# Fitting a nanobody to PurS

How can a binder cover a surface where greasy side chains lie among charges of both signs? It has to bury the nonpolar groups without leaving the charged ones stranded. Here the surface is a stretch of helix and strand on PurS, a phosphoribosylformylglycinamidine synthase subunit from an unclassified Candidatus Margulisiibacteriota organism. All structures and binding effects are model predictions, and experiments might disagree.

Target: MIFHVKVYVSIKESVLDPQGKTVNEALHHLGYPTVSKTRIGKYITFDIDSNSQLAAEAQIKEVCEKVLTNPIIETFTYDLSADA

Starting nanobody: QVKLQESGGGLVQPGGSLRLSCASSVPISSLKDMGWYRQAPGKQRELVAGIGKDGSTLYADSVKGRFTISRDDAKNTVFLQMNSLTTEDTAVYYCNAAYTEGGRTQDYWGQGTQVTVSS

A model of the two together, with the target as the first chain:
Amino acid sequence: MIFHVKVYVSIKESVLDPQGKTVNEALHHLGYPTVSKTRIGKYITFDIDSNSQLAAEAQIKEVCEKVLTNPIIETFTYDLSADA
Amino acid sequence: QVKLQESGGGLVQPGGSLRLSCASSVPISSLKDMGWYRQAPGKQRELVAGIGKDGSTLYADSVKGRFTISRDDAKNTVFLQMNSLTTEDTAVYYCNAAYTEGGRTQDYWGQGTQVTVSS
């Protein structure tokens, strides 16, 4: 059974986001001074072949924690859907 | 926020049994999947057992036949019965729950409970 996976990765709220800070400063320079707290993350998609949603989710958590993110500084959420 | 609290860990001799409990601050009927993970010293955290809303279960090969996961919606608790324990089962055990809102799933983790199997 194929599951379509969307992973949303962000820098932990307590951790400085240098790319977000740089973009926010650029926005202020370009005339958008009311924009604040700009943060930049990753959007990752893939398919996974698994016997059940329970097994698919266990594998997604493992892949995200071990490969797709640095869990010291990042968090993730995900969405999955099966083919009809 | 979903808060999870593990209990039931401790020191046990090889061949012994322990029952872990995970209490949830919200009705577990409102959560997606729940499960138990463990982390031994020097190792990455690994899945031990999972249980779906429909009662379906998933076990790591290393624990099949020895561990049983169950849920009790009335008690708002997920259990892990651990039998025939060996020293290889020594680890911190973490409760995990998945919650989905707005099409996104987020995991919640407990603080962990220590299980030590030693003669």
């Amino acid at each position: 059974m194929i599951f379509h996976v969307k992973v949303y990765v962000s820098i932990k709220e307590s951790v400085l986001d240098p790319q977000g800070k740089t973009v926010n400063e650029a926005l202020h320079h370009l005339g958008y001074p009311t924009v604040s707290k700009t943060r930049i993350g990753k959007y990752i998609t893939f398919d996974i072949d698994s016997n059940s949603q329970l097994a698919a989710e266990a594998q997604i958590k493992e892949v995200c924690e071990k490969v797709l993110t640095n869990p010291i500084i990042e968090t993730f959420t995900y969405d999955l859907s099966a083919d009809a | 926020q979903v808060k999870l609290q593990e209990s039931g860990g401790g020191l046990v001799q090889p061949g012994g049994s322990l029952r872990l409990s995970c209490a949830s601050s919200v009705p577990i009927s409102s959560l997606k999947d729940m499960g138990w993970y463990r982390q031994a010293p020097g190792k990455q955290r690994e899945l031990v057992a999972g249980i779906g809303k429909d009662g379906s279960t998933l076990y790591a090969d290393s624990v099949k036949g020895r561990f049983t996961i169950s849920r009790d919606d009335a008690k708002n608790t997920v259990f892990l019965q651990m039998n025939s324990l060996t020293t290889e089962d020594t680890a911190v055990y973490y409760c995990n729950a998945a919650y989905t809102e707005g099409g996104r799933t987020q995991d919640y983790w407990g603080q962990g409970t220590q299980v030590t199997v030693s003669s």

Numbering is sequential along each chain and follows no antibody scheme. Every mutation is made in the nanobody, on the running best.

## 1. Positions 33 and 58

Asp33 in CDR1 rests on the target's Leu54, near the like charge of Glu57, while Leu58 in CDR2 touches target Leu54 and Ala55. What do D33Q and L58V do together?

The variant ranks worse and has no reliable pose. Shorter valine may lose nonpolar contact, but either mutation could be responsible.

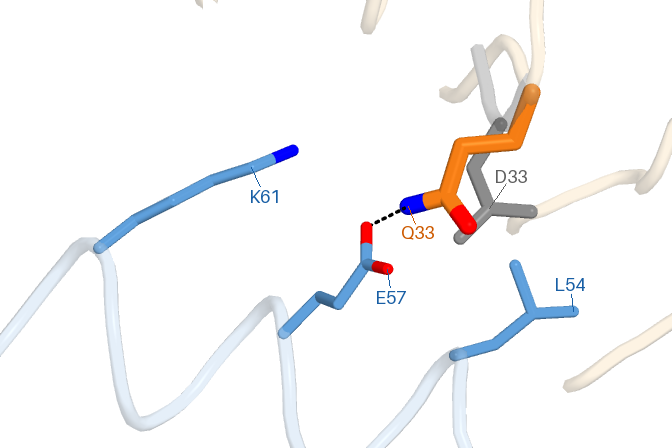
D33Q near Leu54, Glu57 and Lys61, with the old side chain gray, the new one orange and target residues blue. Dashes in these pictures mark polar contacts in a single prediction; the text follows the consensus of the predictions, so the two can differ.

## 2. Position 32

Lys32 in CDR1 forms a salt bridge with the target's Glu57. How does K32N fare?

Computed binding goes up, and K32N enters the running best. Asn32 hydrogen-bonds to Glu57, suggesting that a short, neutral partner can serve this acid.

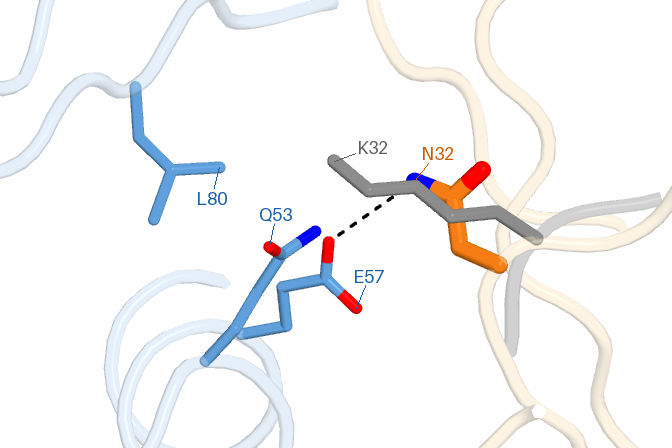
K32N with target Gln53, Glu57 and Leu80.

## 3. Positions 32 and 107

Asn32 hydrogen-bonds to target Glu57, and Asp107 in CDR3 pairs with target Lys61. What follows from N32F with D107Q?

Computed binding goes down sharply, with no trustworthy pose. Phenylalanine cannot supply the hydrogen bond and glutamine cannot form the salt bridge, so either loss may contribute.

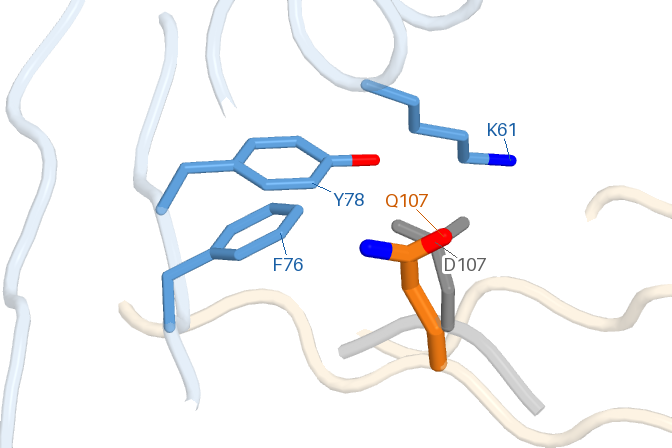
D107Q with target Lys61, Phe76 and Tyr78.

## 4. Positions 57 and 104

Thr57 in CDR2 grazes target Leu54, and Arg104 in CDR3 lies against target Tyr8 and Thr77. What happens with T57A and R104L?

The pair ranks far worse, and its placement is uncertain. Arginine's more substantial contact makes its loss the likelier cause, though this variant cannot separate the two.

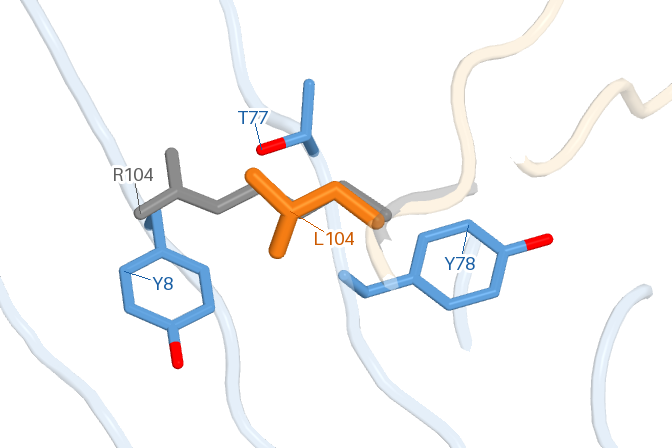
R104L with target Tyr8, Thr77 and Tyr78.

## 5. Position 107

Asp107 lies against the target's Lys61 and balances its charge. What does D107L do alone?

Computed binding goes down, and no dependable pose emerges. In this background, leucine apparently fails to make up for the salt bridge.

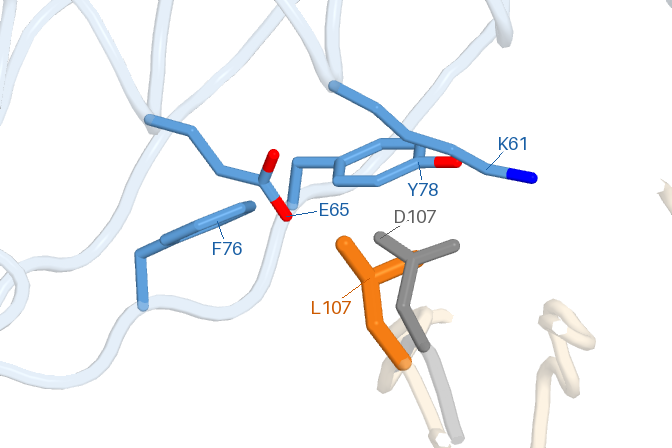
D107L with target Lys61, Glu65, Phe76 and Tyr78.

## 6. Positions 50 and 103

Gly50 in CDR2 just reaches target Leu54, and Gly103 in CDR3 skims target Tyr78 and Asp79. How do G50L and G103D compare?

The variant ranks worse. Leu50 packs against Leu54 and Ala58, but Asp103 sits near Asp79, and the nanobody's Asn32 loses its bond to Glu57. Repulsion between the acids may outweigh the added packing.

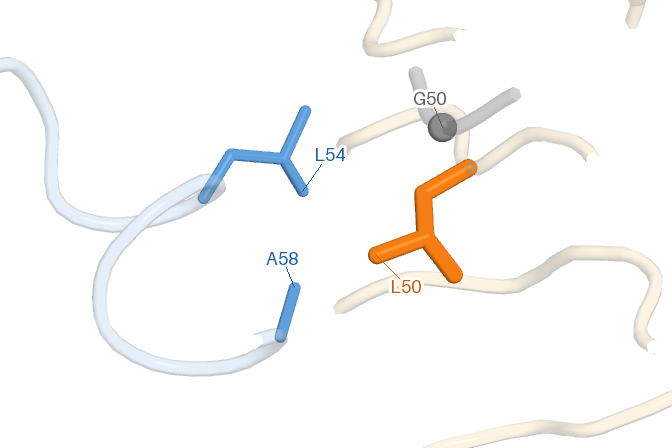
G50L with target Leu54 and Ala58.

## 7. Positions 33 and 103

Asp33 still touches target Leu54 beside Glu57, and Gly103 hardly meets the target. What comes of D33N with G103T?

Computed binding goes up, and both mutations join the running best. Asn33 keeps the Leu54 contact and hydrogen-bonds to Glu57. Thr103 makes little contact, but its neighbor Arg104 gains a salt bridge to target Asp79. Relieved repulsion and a subtly shifted loop could both help.

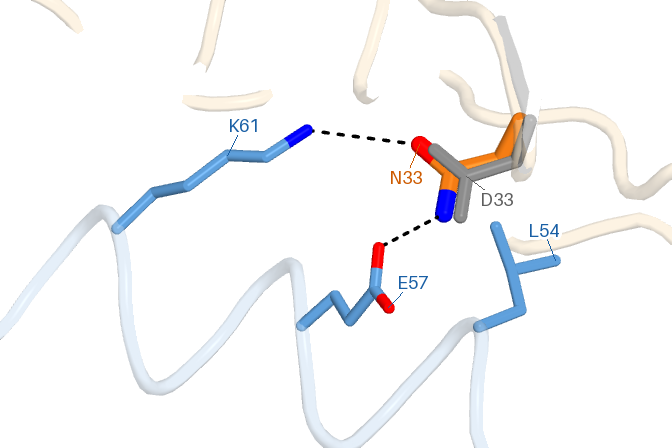
D33N with target Leu54, Glu57 and Lys61.

## 8. Position 51

Ile51 in CDR2 only brushes the target's Leu54. What is the effect of I51N?

The ranking is about the same, so the running best keeps isoleucine. Asn51 is equally peripheral, which probably explains the indifference.

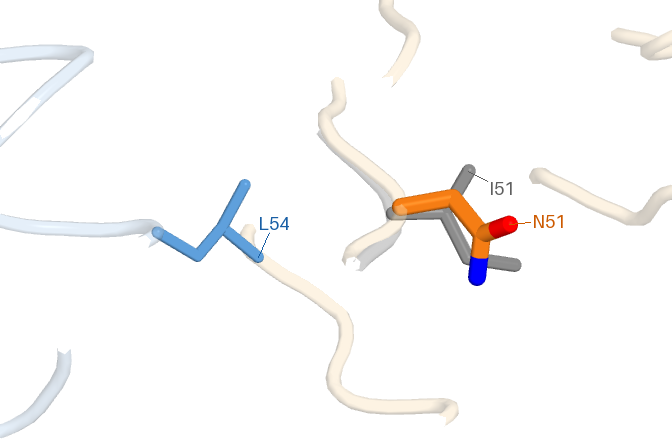
I51N with target Leu54.

## 9. Positions 106 and 107

In CDR3, Gln106 rests on target Thr77, and Asp107 pairs with target Lys61. What about Q106Y with D107L?

This variant ranks far better and becomes the running best. Tyr106 stays on Thr77, while Leu107 nestles against Lys61, Phe76 and Tyr78. The nanobody's Thr103 gains a hydrogen bond to Asp79, and Asn32 loses its bond to Glu57.

Leucine suits aromatic rings and lysine's hydrocarbon stem, yet D107L alone ranked worse. Its value seems to depend on Tyr106, the intervening mutations at 33 and 103, or both.

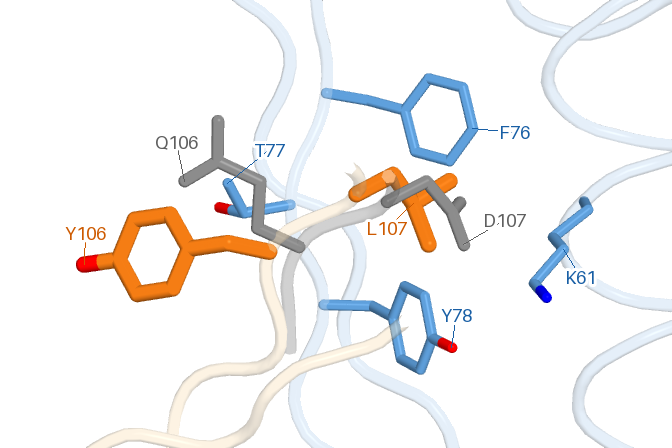
D107L and Q106Y with target Lys61, Phe76, Thr77 and Tyr78.

## 10. Position 104

Arg104 now lies across target Tyr8, Thr77 and Tyr78, with a hydrogen bond to Thr77 and a salt bridge to Asp79. How does R104V rank?

It ranks far worse and cannot be placed with confidence. Valine, like leucine earlier, lacks arginine's reach and polar tip, both of which probably matter here.

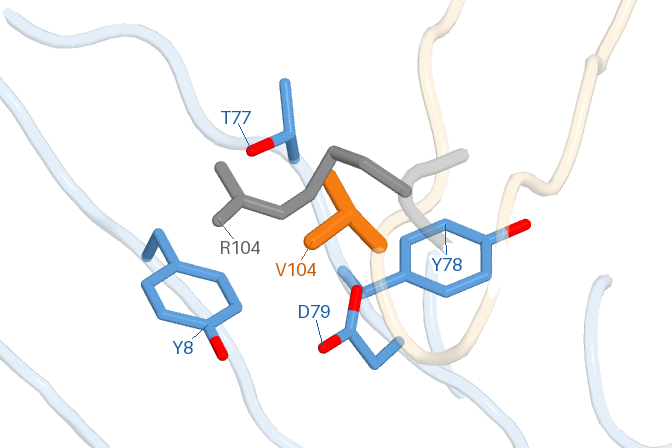
R104V laid onto the earlier design's pose, with target Tyr8, Thr77, Tyr78 and Asp79.

## 11. Positions 98 and 103

Ala98 in CDR3 lightly touches target Glu57, Lys61 and Tyr78, while Thr103 hydrogen-bonds to Asp79. What do A98E and T103Y bring?

Computed binding goes down steeply. Glu98 bridges to Lys61 but presses against the like-charged Glu57, and Tyr103 touches Asp79 without the hydrogen bond. Lys61 also trades a bond with the nanobody's Asn33 for one with its Tyr37. Repulsion and lost bonds plausibly outweigh the gains.

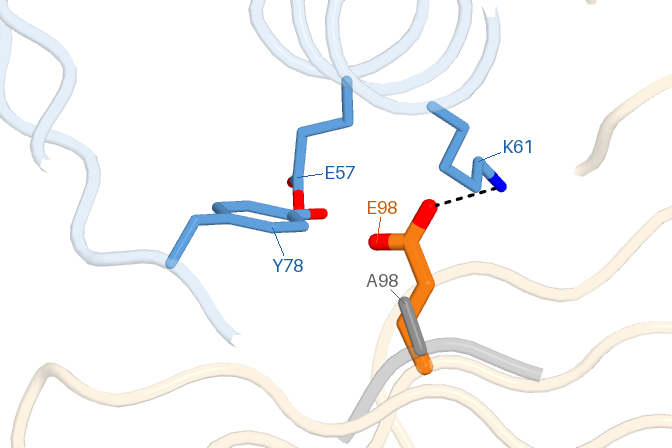
A98E with target Glu57, Lys61 and Tyr78.

## 12. Position 105

Thr105 in CDR3 packs against the target's Tyr78, and their backbones share a hydrogen bond. What does T105V do?

The variant ranks far worse, with no reliable pose. Valine has nearly the same shape and could make the same backbone bond, so the contacts leave this unexplained. Threonine's hydroxyl may help hold the loop in shape.

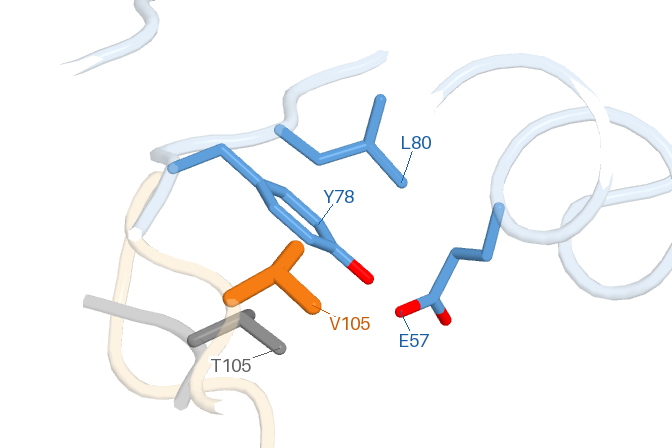
T105V laid onto the earlier design's pose, with target Glu57, Tyr78 and Leu80.

## 13. Positions 51 and 96

Ile51 grazes target Leu54, and Asn96 in CDR3 hydrogen-bonds to target Lys61. What results from I51F with N96F?

Computed binding goes down by a wide margin. Phe51 remains peripheral, while Phe96 meets Lys61 without a hydrogen bond. Depriving lysine of a polar partner is a likely cost, though added bulk at either position could also hurt.

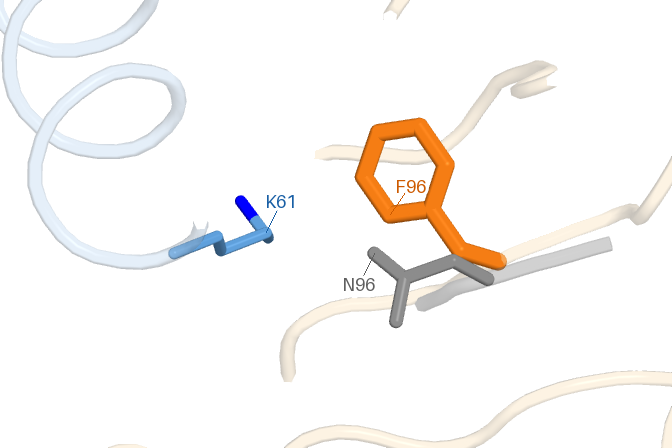
N96F with target Lys61.

## 14. Position 105

Thr105 holds target Tyr78 through packing and a backbone bond. How does T105D fare?

It ranks far worse, leaving the pose in doubt. Aspartate would put a charge near the target's acids. Since neutral valine also fared badly, the position may need threonine's particular combination of branching and hydroxyl.

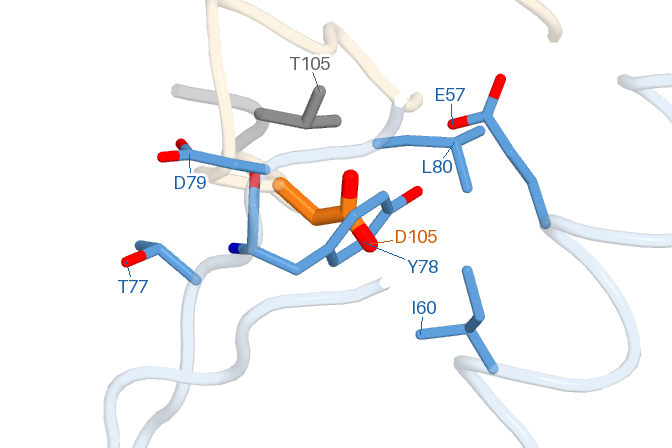
T105D laid onto the earlier design's pose, with target Glu57, Ile60, Thr77, Tyr78, Asp79 and Leu80.

## 15. Position 103

Thr103 hydrogen-bonds to the target's Asp79. What changes with T103R?

Computed binding holds about level, and threonine stays. Arg103 forms a salt bridge with Asp79, but the nanobody's Arg104 loses its own bridge and its packing on Tyr78. The arginines seem to compete for one partner.

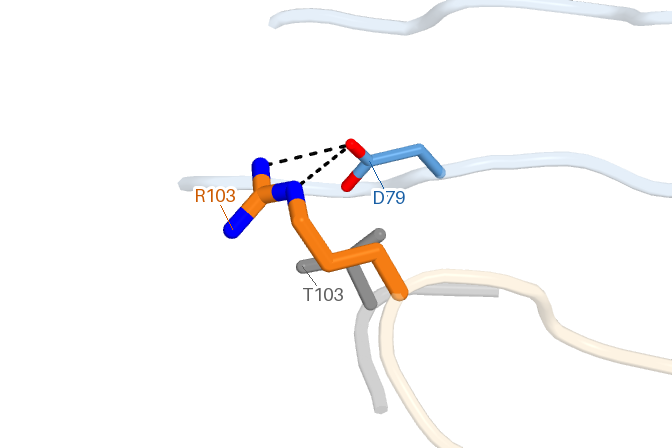
T103R with target Asp79.

## 16. Positions 33 and 107

Asn33 touches target Leu54 and hydrogen-bonds to Glu57 and Lys61, while Leu107 packs against Lys61, Phe76 and Tyr78. What happens with N33D and L107N?

The variant ranks far worse. Asp33 gains a salt bridge to Lys61 but again sits near Glu57. Asn107 hydrogen-bonds to Lys61 but loses the aromatic contacts. Better pairing with lysine apparently cannot offset the repulsion and lost packing.

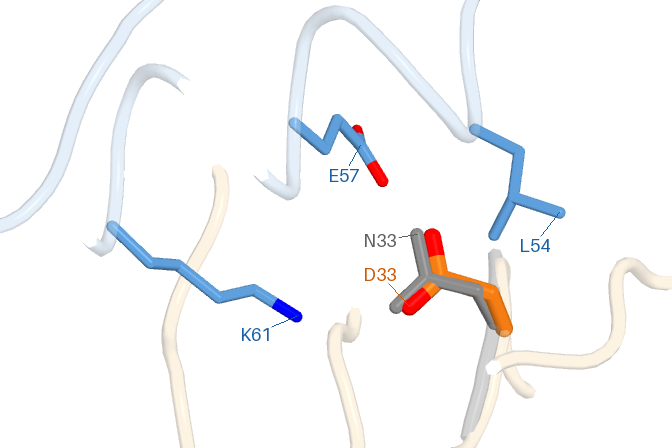
N33D with target Leu54, Glu57 and Lys61.

## What this target wants

The best design overall is variant 9, carrying K32N, D33N, G103T, Q106Y and D107L. It ranks far better than the start and has a confidently predicted interface.

Final nanobody: QVKLQESGGGLVQPGGSLRLSCASSVPISSLNNMGWYRQAPGKQRELVAGIGKDGSTLYADSVKGRFTISRDDAKNTVFLQMNSLTTEDTAVYYCNAAYTEGTRTYLYWGQGTQVTVSS

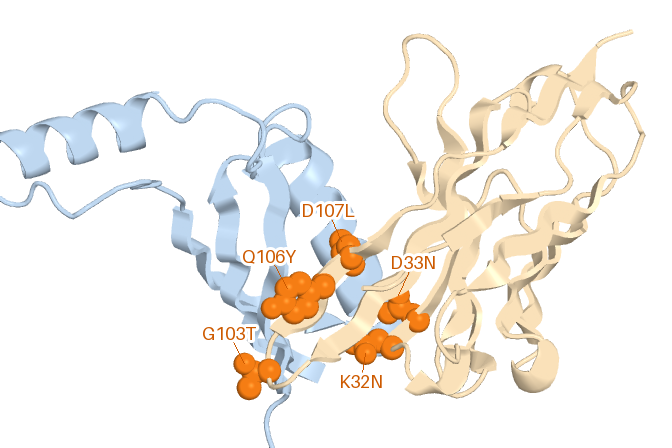
The final complex, with the target pale blue, the nanobody pale orange and side chains that differ from the start as orange spheres.

Along the target's strand, the predictions favor a CDR3 with Thr103 and Arg104 engaging Asp79, Thr105 against Tyr78, and Tyr106 on Thr77. In that setting, nonpolar Leu107 fits among Lys61, Phe76 and Tyr78.

On the helix, they favor neutral hydrogen-bonding groups: Asn33 for target Glu57 and Lys61, and Asn96 for Lys61. Asparagine is also preferred to lysine at nanobody position 32, although its bond does not persist. The nanobody's Leu58 covers target Leu54. Framework Gln44 touches target Lys66 and Arg45 pairs with Glu65, though neither was varied.

The predictions argue against placing acids beside target Glu57 or Asp79, even when a salt bridge to Lys61 comes with them. They also disfavor replacing the nanobody's Arg104 with a shorter nonpolar residue, or its Thr105 with valine or aspartate.